# Editing a minibinder against methylglyoxal synthase

The target is methylglyoxal synthase from Cellvibrio japonicus.

Target sequence: MEYKQSPLPANKAIALVAHDNKKQDLLAWCRKHLDALRHHQLMATGTTGALIERETGLAIHKLISGPLGGDQQVGALITEGKVDMLVFFWDPFEPMPHDPDVKALLRIAAVWNIPVACNQVSADFMVASPCFSTPVERLIPDYAAYMARRAQGN

Starting binder: GFSPAQLEEIDELHGFFAKMVEIRRQTLEGEELRLQEGEALEFFVDLSEAYAGPDAAAELRRRAEEVLQ

In silico complex, binder last:
């Protein structure tokens, strides 16, 4: 697998996703870090986005809702280079019709090499990092090169 | 023959991929869409091979290619 440069910009595209029992925790984190978050481009699945926008005044680009495929939309945007950070507060104790979606989304985020926080402490570390508001060098798989070699029988 | 664990992995990855295709086709078009669908296909096939082996990856590719038709 060949790799290519795909740096993260100083102003990050941040996806905010939470299961129902974690939406208030995510909202609390957003309130705690309002000033830092205002400098970034925020997106969220529809119901989470509506809640955060209403309660904080942050500008949120609302994606489709989770039941309609919001996790898959986030996954697609990650692979397109349109998500630079993922804050994904999933609930490990909830009976989960979305368990395959959690696994797939986290695997996508790992391969496309973006920072991921699945709990409040990890998300606090993201905001505390100098990298939160500076360009970050990133290597990702060069799938175009990979596909070209496999198509030629390599 | 696939084991239950292999079938679960194939079904989960195929379902996620198919939903991504449905959503992406509502938001992208043209050459960008074709390139993104190709890259996603190879990613999910590689993921299936890593977790369920080469026979499962071949089956996932077959199902995923049907989705793209």
């Amino acid at each position: 697998m060949e790799y290519k440069q795909s740096p993260l910009p100083a102003n990050k595209a941040i996806a905010l996703v939470a299961h129902d029992n974690k939406k208030q925790d995510l909202l609390a984190w957003c309130r705690k870090h309002l000033d830092a978050l205002r400098h970034h481009q925020l997106m969220a699945t529809g119901t989470t986005g509506a809640l955060i926008e209403r309660e904080t005044g942050l500008a949120i680009h609302k994606l489709i809702s989770g039941p309609l495929g919001g996790d898959q939309q986030v996954g697609a945007l990650i692979t397109e280079g349109k998500v630079d950070m993922l804050v994904f507060f999933w609930d490990p104790f909830e009976p989960m019709p979305h368990d395959p979606d959690v696994k797939a989304l986290l695997r996508i985020a790992a391969v496309w090499n973006i920072p991921v926080a699945c709990n409040q402490v990890s998300a606090d570390f993201m905001v505390a990092s100098p990298c939160f508001s500076t360009p970050v060098e990133r290597l990702i798989p060069d799938y175009a090169a990979y596909m070209a070699r496999r198509a030629q029988g390599n | 023959g696939f084991s239950p664990a292999q079938l679960e992995e194939i079904d989960e990855l195929h379902g996620f991929f198919a939903k991504m295709v449905e959503i992406r086709r509502q938001t992208l078009e043209g050459e960008e869409l074709r390139l993104q669908e190709g890259e996603a296909l190879e990613f999910f096939v590689d993921l299936s091979e890593a977790y369920a082996g080469p026979d499962a990856a071949a089956e996932l590719r077959r199902r995923a290619e049907e989705v793209l038709q």

All structures and binding changes described here are computational predictions, not experimental observations.

## Glu9Ile

Glu9, in the binder's first helix, forms a salt bridge with the target's Arg107. Replacing it with isoleucine is predicted to destabilize the complex severely compared with the starting design. No reliable binding pose emerges, so the new contacts are unknown. A plausible cause is that isoleucine offers no negative charge to pair with the arginine.

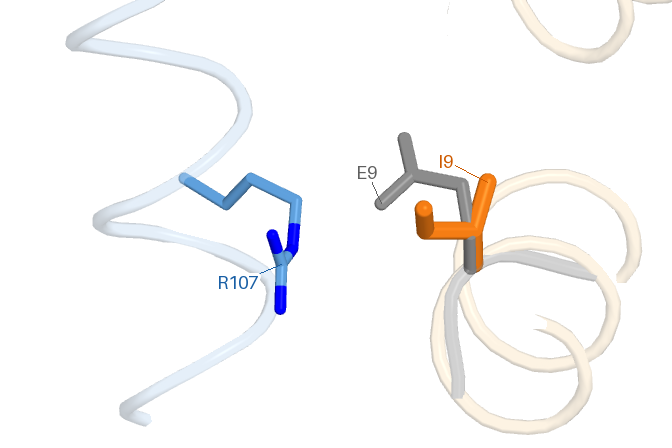
Glu9Ile, with the old binder overlaid on the new pose, the old side chain in gray, the new one in orange and the target's Arg107 in blue. In every panel, a dashed line is a polar contact in that particular model; the discussion ignores those that don't recur across predictions.

## Asp46Ser

In the binder's second helix, Asp46 rests against the target's Tyr146 and hydrogen-bonds to it. Serine here brings a large predicted loss of complex stability. The binder cannot be placed with confidence, but the shorter, neutral side chain may be unable to reproduce the carboxylate's interactions.

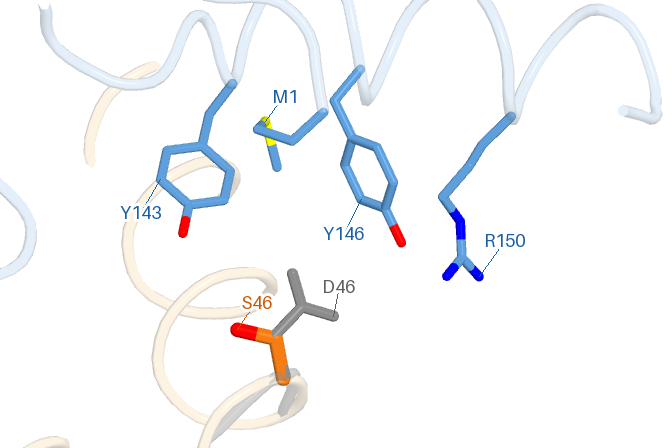
Asp46Ser, with the target's Met1, Tyr143, Tyr146 and Arg150.

## Leu28Lys

Leu28 sits in a binder loop and only grazes the target's Glu80 and Lys82. A lysine in its place is predicted to destabilize the complex. It forms a salt bridge with Glu80 but also comes close to Lys82, where repulsion between positive charges may outweigh the gain.

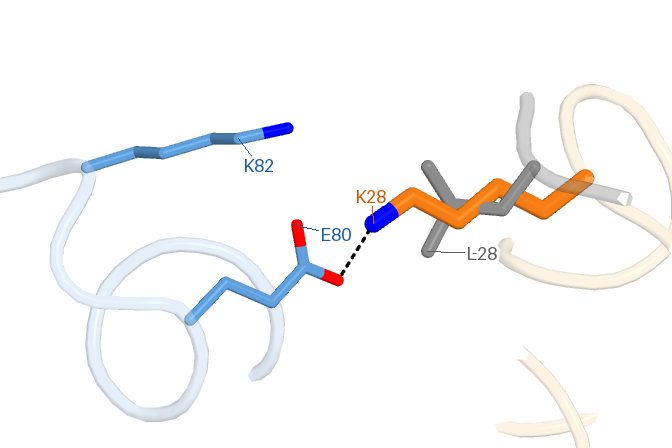
Leu28Lys beside the target's Glu80 and Lys82.

## Phe43Ile

Phe43, in the binder's second helix, lies on a hydrophobic patch formed by the target's Ile108, Val111, Trp112 and Tyr143. With isoleucine, the modelled complex is less stable. The new side chain keeps all of these contacts except Ile108. Isoleucine branches right next to the backbone, which may suit both the helix and the patch poorly.

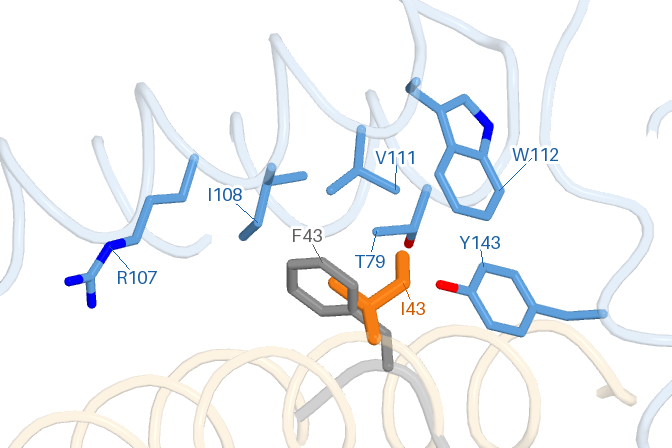
Phe43Ile against the target's Ile108, Val111, Trp112 and Tyr143.

## Phe43Tyr

This candidate adds a hydroxyl to the same binder ring on that hydrophobic patch. The edit is predicted to destabilize the complex. Tyrosine keeps all four contacts and adds a hydrogen bond to the backbone of the target's Ile108, so the contacts alone do not explain the loss. Perhaps stripping water from the hydroxyl costs more than the bond repays.

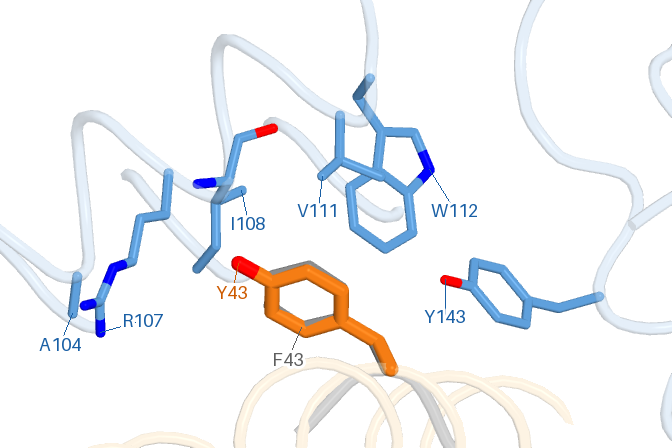
Phe43Tyr among the target's Ile108, Val111, Trp112 and Tyr143.

## Phe43Leu

Leucine now replaces the binder's Phe43 opposite the target's Ile108, Val111, Trp112 and Tyr143. Predicted stability is essentially unchanged, and the starting design remains the running best. Leucine touches the same three residues as isoleucine and also misses Ile108. Side-chain shape therefore seems to separate the two, and an aromatic ring appears dispensable.

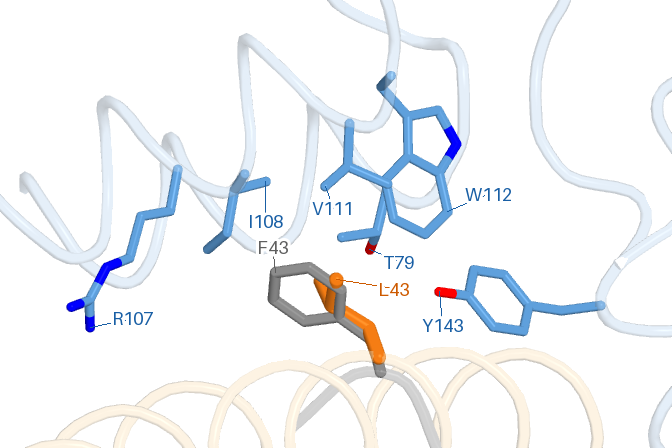
Phe43Leu, with the target's Ile108, Val111, Trp112 and Tyr143.

## Tyr51Gln

Tyr51, in the binder's second helix, leans on the target's Arg107. Changing it to glutamine lowers the predicted stability of the complex. Glutamine still touches Arg107 and gains a hydrogen bond to it, but the binder's Glu9 and Glu12 lose their respective salt bridges to the target's Arg107 and Lys103. The ring may help organize this charged region.

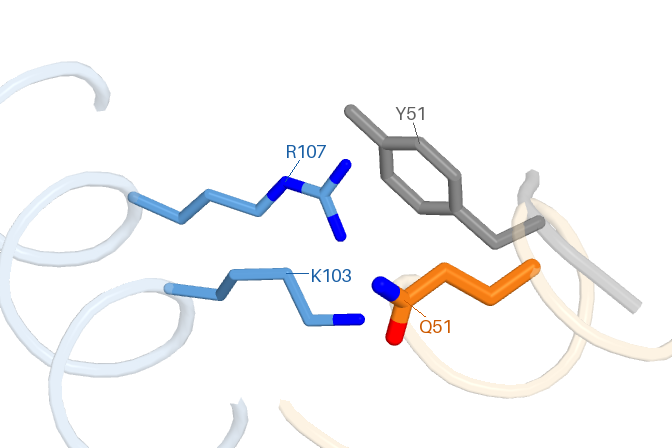
Tyr51Gln near the target's Lys103 and Arg107.

## Phe16Tyr

The binder's Phe16 reaches from the first helix to the target's Gln72, Asp101, Ala104 and Ile108. Tyrosine at this position is predicted to destabilize the complex. Those contacts persist, joined by a hydrogen bond to the backbone of the target's Asp71. As at binder position 43, burying a hydroxyl may cost more than it earns.

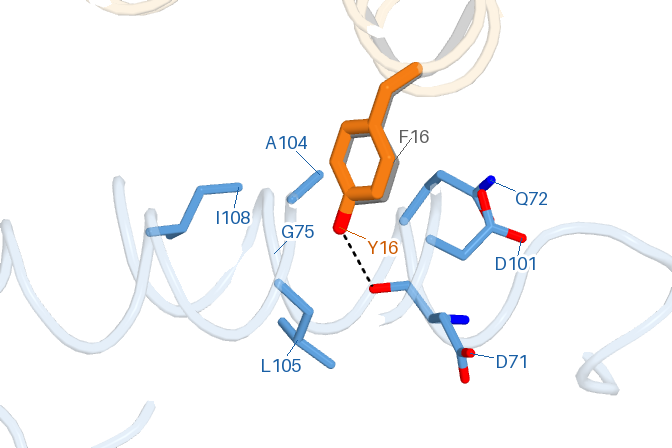
Phe16Tyr among the target's Asp71, Gln72, Asp101, Ala104 and Ile108.

## Leu28Arg

Back in the binder loop, arginine replaces Leu28, which brushes the target's Glu80 and Lys82. The prediction is a less stable complex. Like lysine, arginine pairs with Glu80 while approaching Lys82, suggesting that this mixed-charge spot is a poor home for a positive side chain.

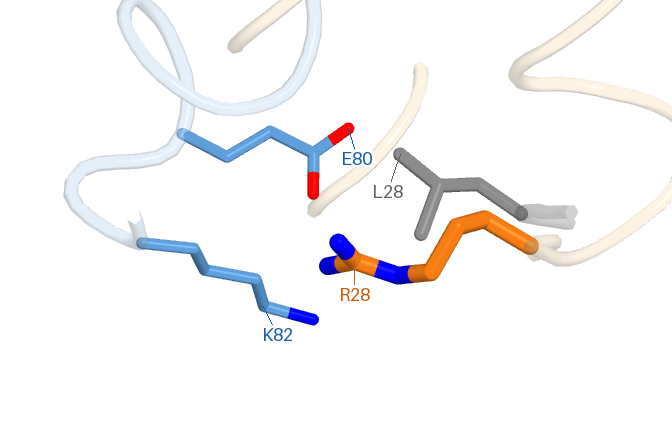
Leu28Arg beside the target's Glu80 and Lys82.

## Asp46Tyr

This edit puts tyrosine in place of the binder's Asp46, the hydrogen-bond partner of the target's Tyr146. It is predicted to destabilize the complex sharply, and there is no trustworthy pose to inspect. Since both a small and a large neutral residue fare badly, aspartate's charge or particular geometry probably matters.

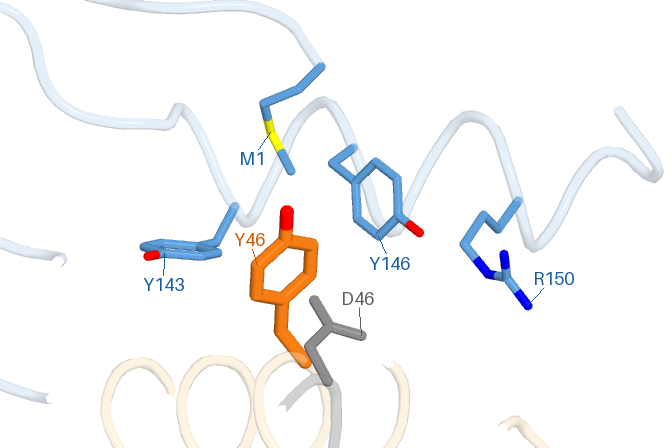
Asp46Tyr, with the target's Met1, Tyr143, Tyr146 and Arg150.

## Arg24Lys

Arg24, in the binder's first helix, touches the target's Ala76, hydrogen-bonds to Thr79 and forms a salt bridge with Glu80. Swapping it for lysine is predicted to stabilize the complex, and this candidate becomes the running best.

Lysine preserves all three interactions and adds a hydrogen bond to the Ala76 backbone. Its compact charged tip may fit this site better than arginine's broad one. Contacts also shift elsewhere, including loss of the bridge from binder Glu9 to target Arg107, so the cause may not be purely local.

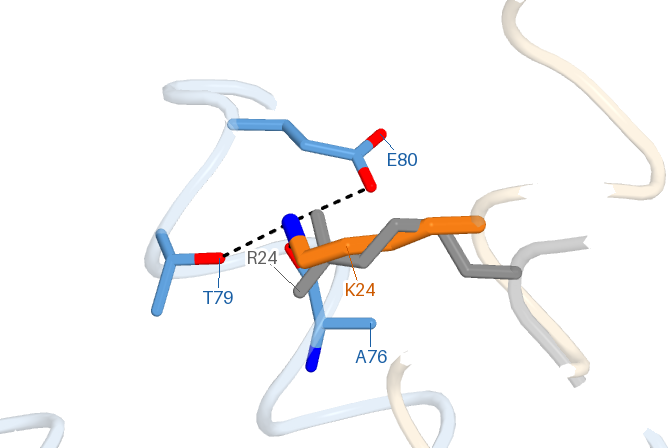
Arg24Lys facing the target's Ala76, Thr79 and Glu80.

## Glu39Ile

With Lys24 in place, isoleucine replaces the binder's Glu39, a second-helix residue lying against the target's Tyr143. The predicted stabilization is large, and the running best now carries Arg24Lys + Glu39Ile. Isoleucine keeps the Tyr143 contact and also reaches the target's Trp112. These aromatic residues probably prefer a hydrocarbon neighbor to a carboxylate, which is costly to shield from water.

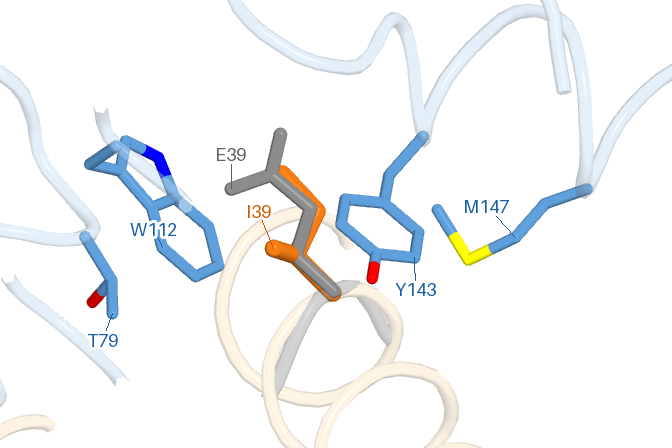
Glu39Ile, with the target's Thr79, Trp112, Tyr143 and Met147.

## Leu35Lys

Leu35, in the binder's second helix, contacts the target's Ala144. Relative to the new running best, lysine here is predicted to destabilize the complex. It makes only glancing contact with Ala144 and the target's Met147, while binder Glu42 loses a salt bridge to target Arg150. Giving up a small hydrophobic contact likely contributes.

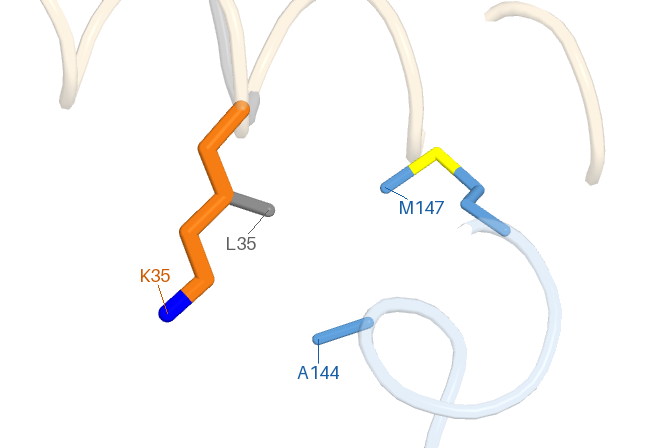
Leu35Lys near the target's Ala144 and Met147.

## Phe43Met

In the running best, the binder's Phe43 touches the target's Arg107, Ile108, Val111 and Trp112. Methionine is predicted to stabilize the complex slightly, and the edit is carried forward. It keeps Ile108 and Val111 while trading Arg107 and Trp112 for Thr79 and Tyr143. Nearby, binder Phe44 now meets target Ile108, and binder Asp46 hydrogen-bonds to target Tyr143. A flexible nonpolar chain may let the helix settle a little better.

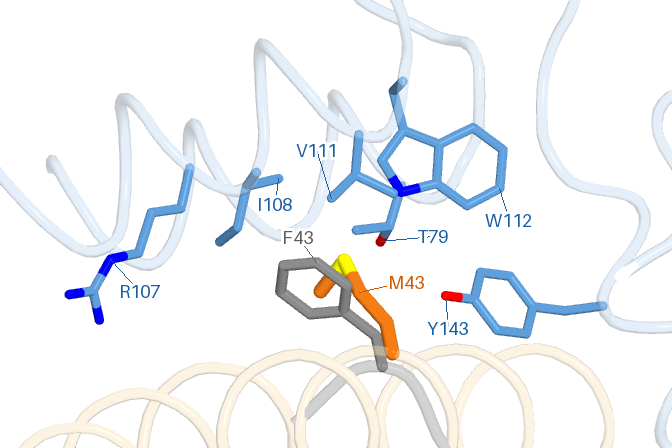
Phe43Met among the target's Thr79, Arg107, Ile108, Val111, Trp112 and Tyr143.

## Gly38Ala

Gly38, in the binder's second helix, scarcely reaches the target's Met147. Adding a methyl group to make alanine causes a steep drop in the predicted stability of the complex. Alanine now presses against Met147, and distant contacts rearrange, with binder Glu9 losing its salt bridge to target Arg107. Alanine usually favors helices, so the trouble may be a lack of room that shifts the whole binder.

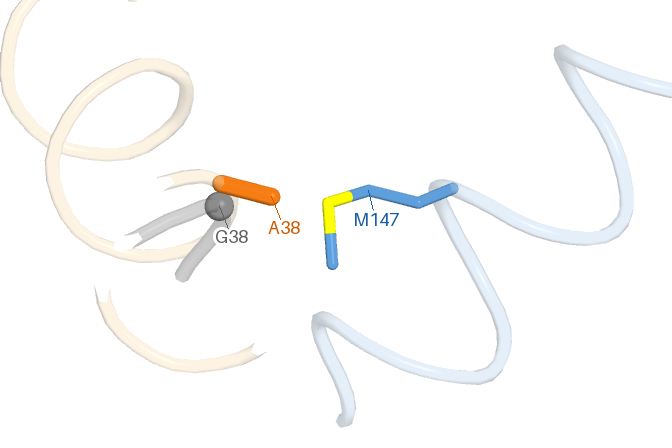
Gly38Ala opposite the target's Met147.

## Glu9Tyr

The binder's Glu9 forms salt bridges with the target's Lys103 and Arg107 in the running best. Substituting tyrosine is predicted to destabilize the complex. The ring only skims Arg107, and binder Glu12 also loses its bridge to Lys103. Together with the isoleucine result, this suggests a preference for negative charge here.

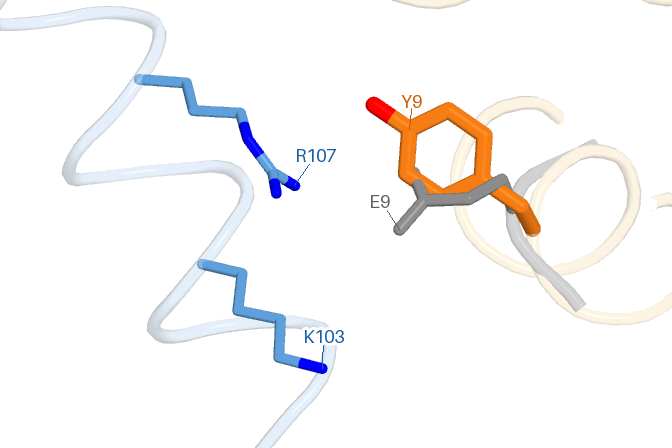
Glu9Tyr near the target's Lys103 and Arg107.

## Arg24Lys + Glu39Ile + Phe43Met

The best candidate overall combines these three edits and is predicted to form a far more stable complex than the starting design, with a confidently modelled interface.

Final binder: GFSPAQLEEIDELHGFFAKMVEIKRQTLEGEELRLQEGIALEMFVDLSEAYAGPDAAAELRRRAEEVLQ

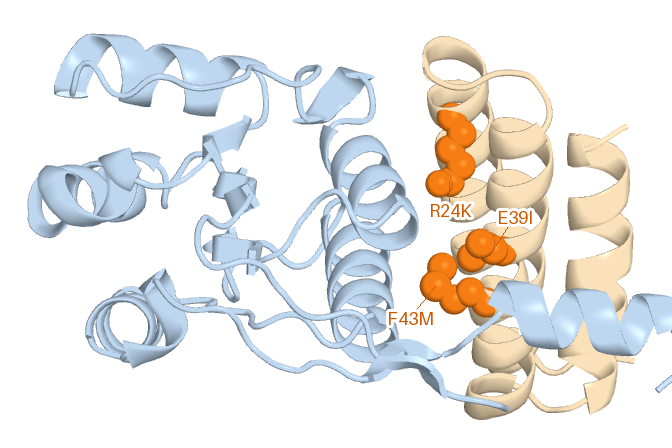
The whole final complex, with the target in pale blue, the binder in pale orange and the side chains of Arg24Lys + Glu39Ile + Phe43Met as orange spheres.

## What this target wants from a binder

The predictions favor a nonpolar center, with binder positions 16, 39 and 43 covering the target's Ala104, Ile108, Val111, Trp112 and Tyr143. Phenylalanine suits position 16, and isoleucine at 39 gives the largest predicted gain. At 43, methionine has a slight edge over phenylalanine, and leucine is tolerated.

Around that center, they favor specific polar partners on the binder: glutamate at 9 for the target's Lys103 and Arg107, lysine at 24 for its Ala76, Thr79 and Glu80, and aspartate at 46 near its Tyr143 and Tyr146. The binder's Leu35, Gly38 and Tyr51 each outrank the one replacement tried.

The changes to avoid, by these predictions, are added hydroxyls at 16 and 43, isoleucine at 43, positive charges at 28 and 35, extra bulk at 38, and loss of the acids at 9 and 46. On this surface, a new hydrogen bond or salt bridge alone is often too little to improve predicted binding.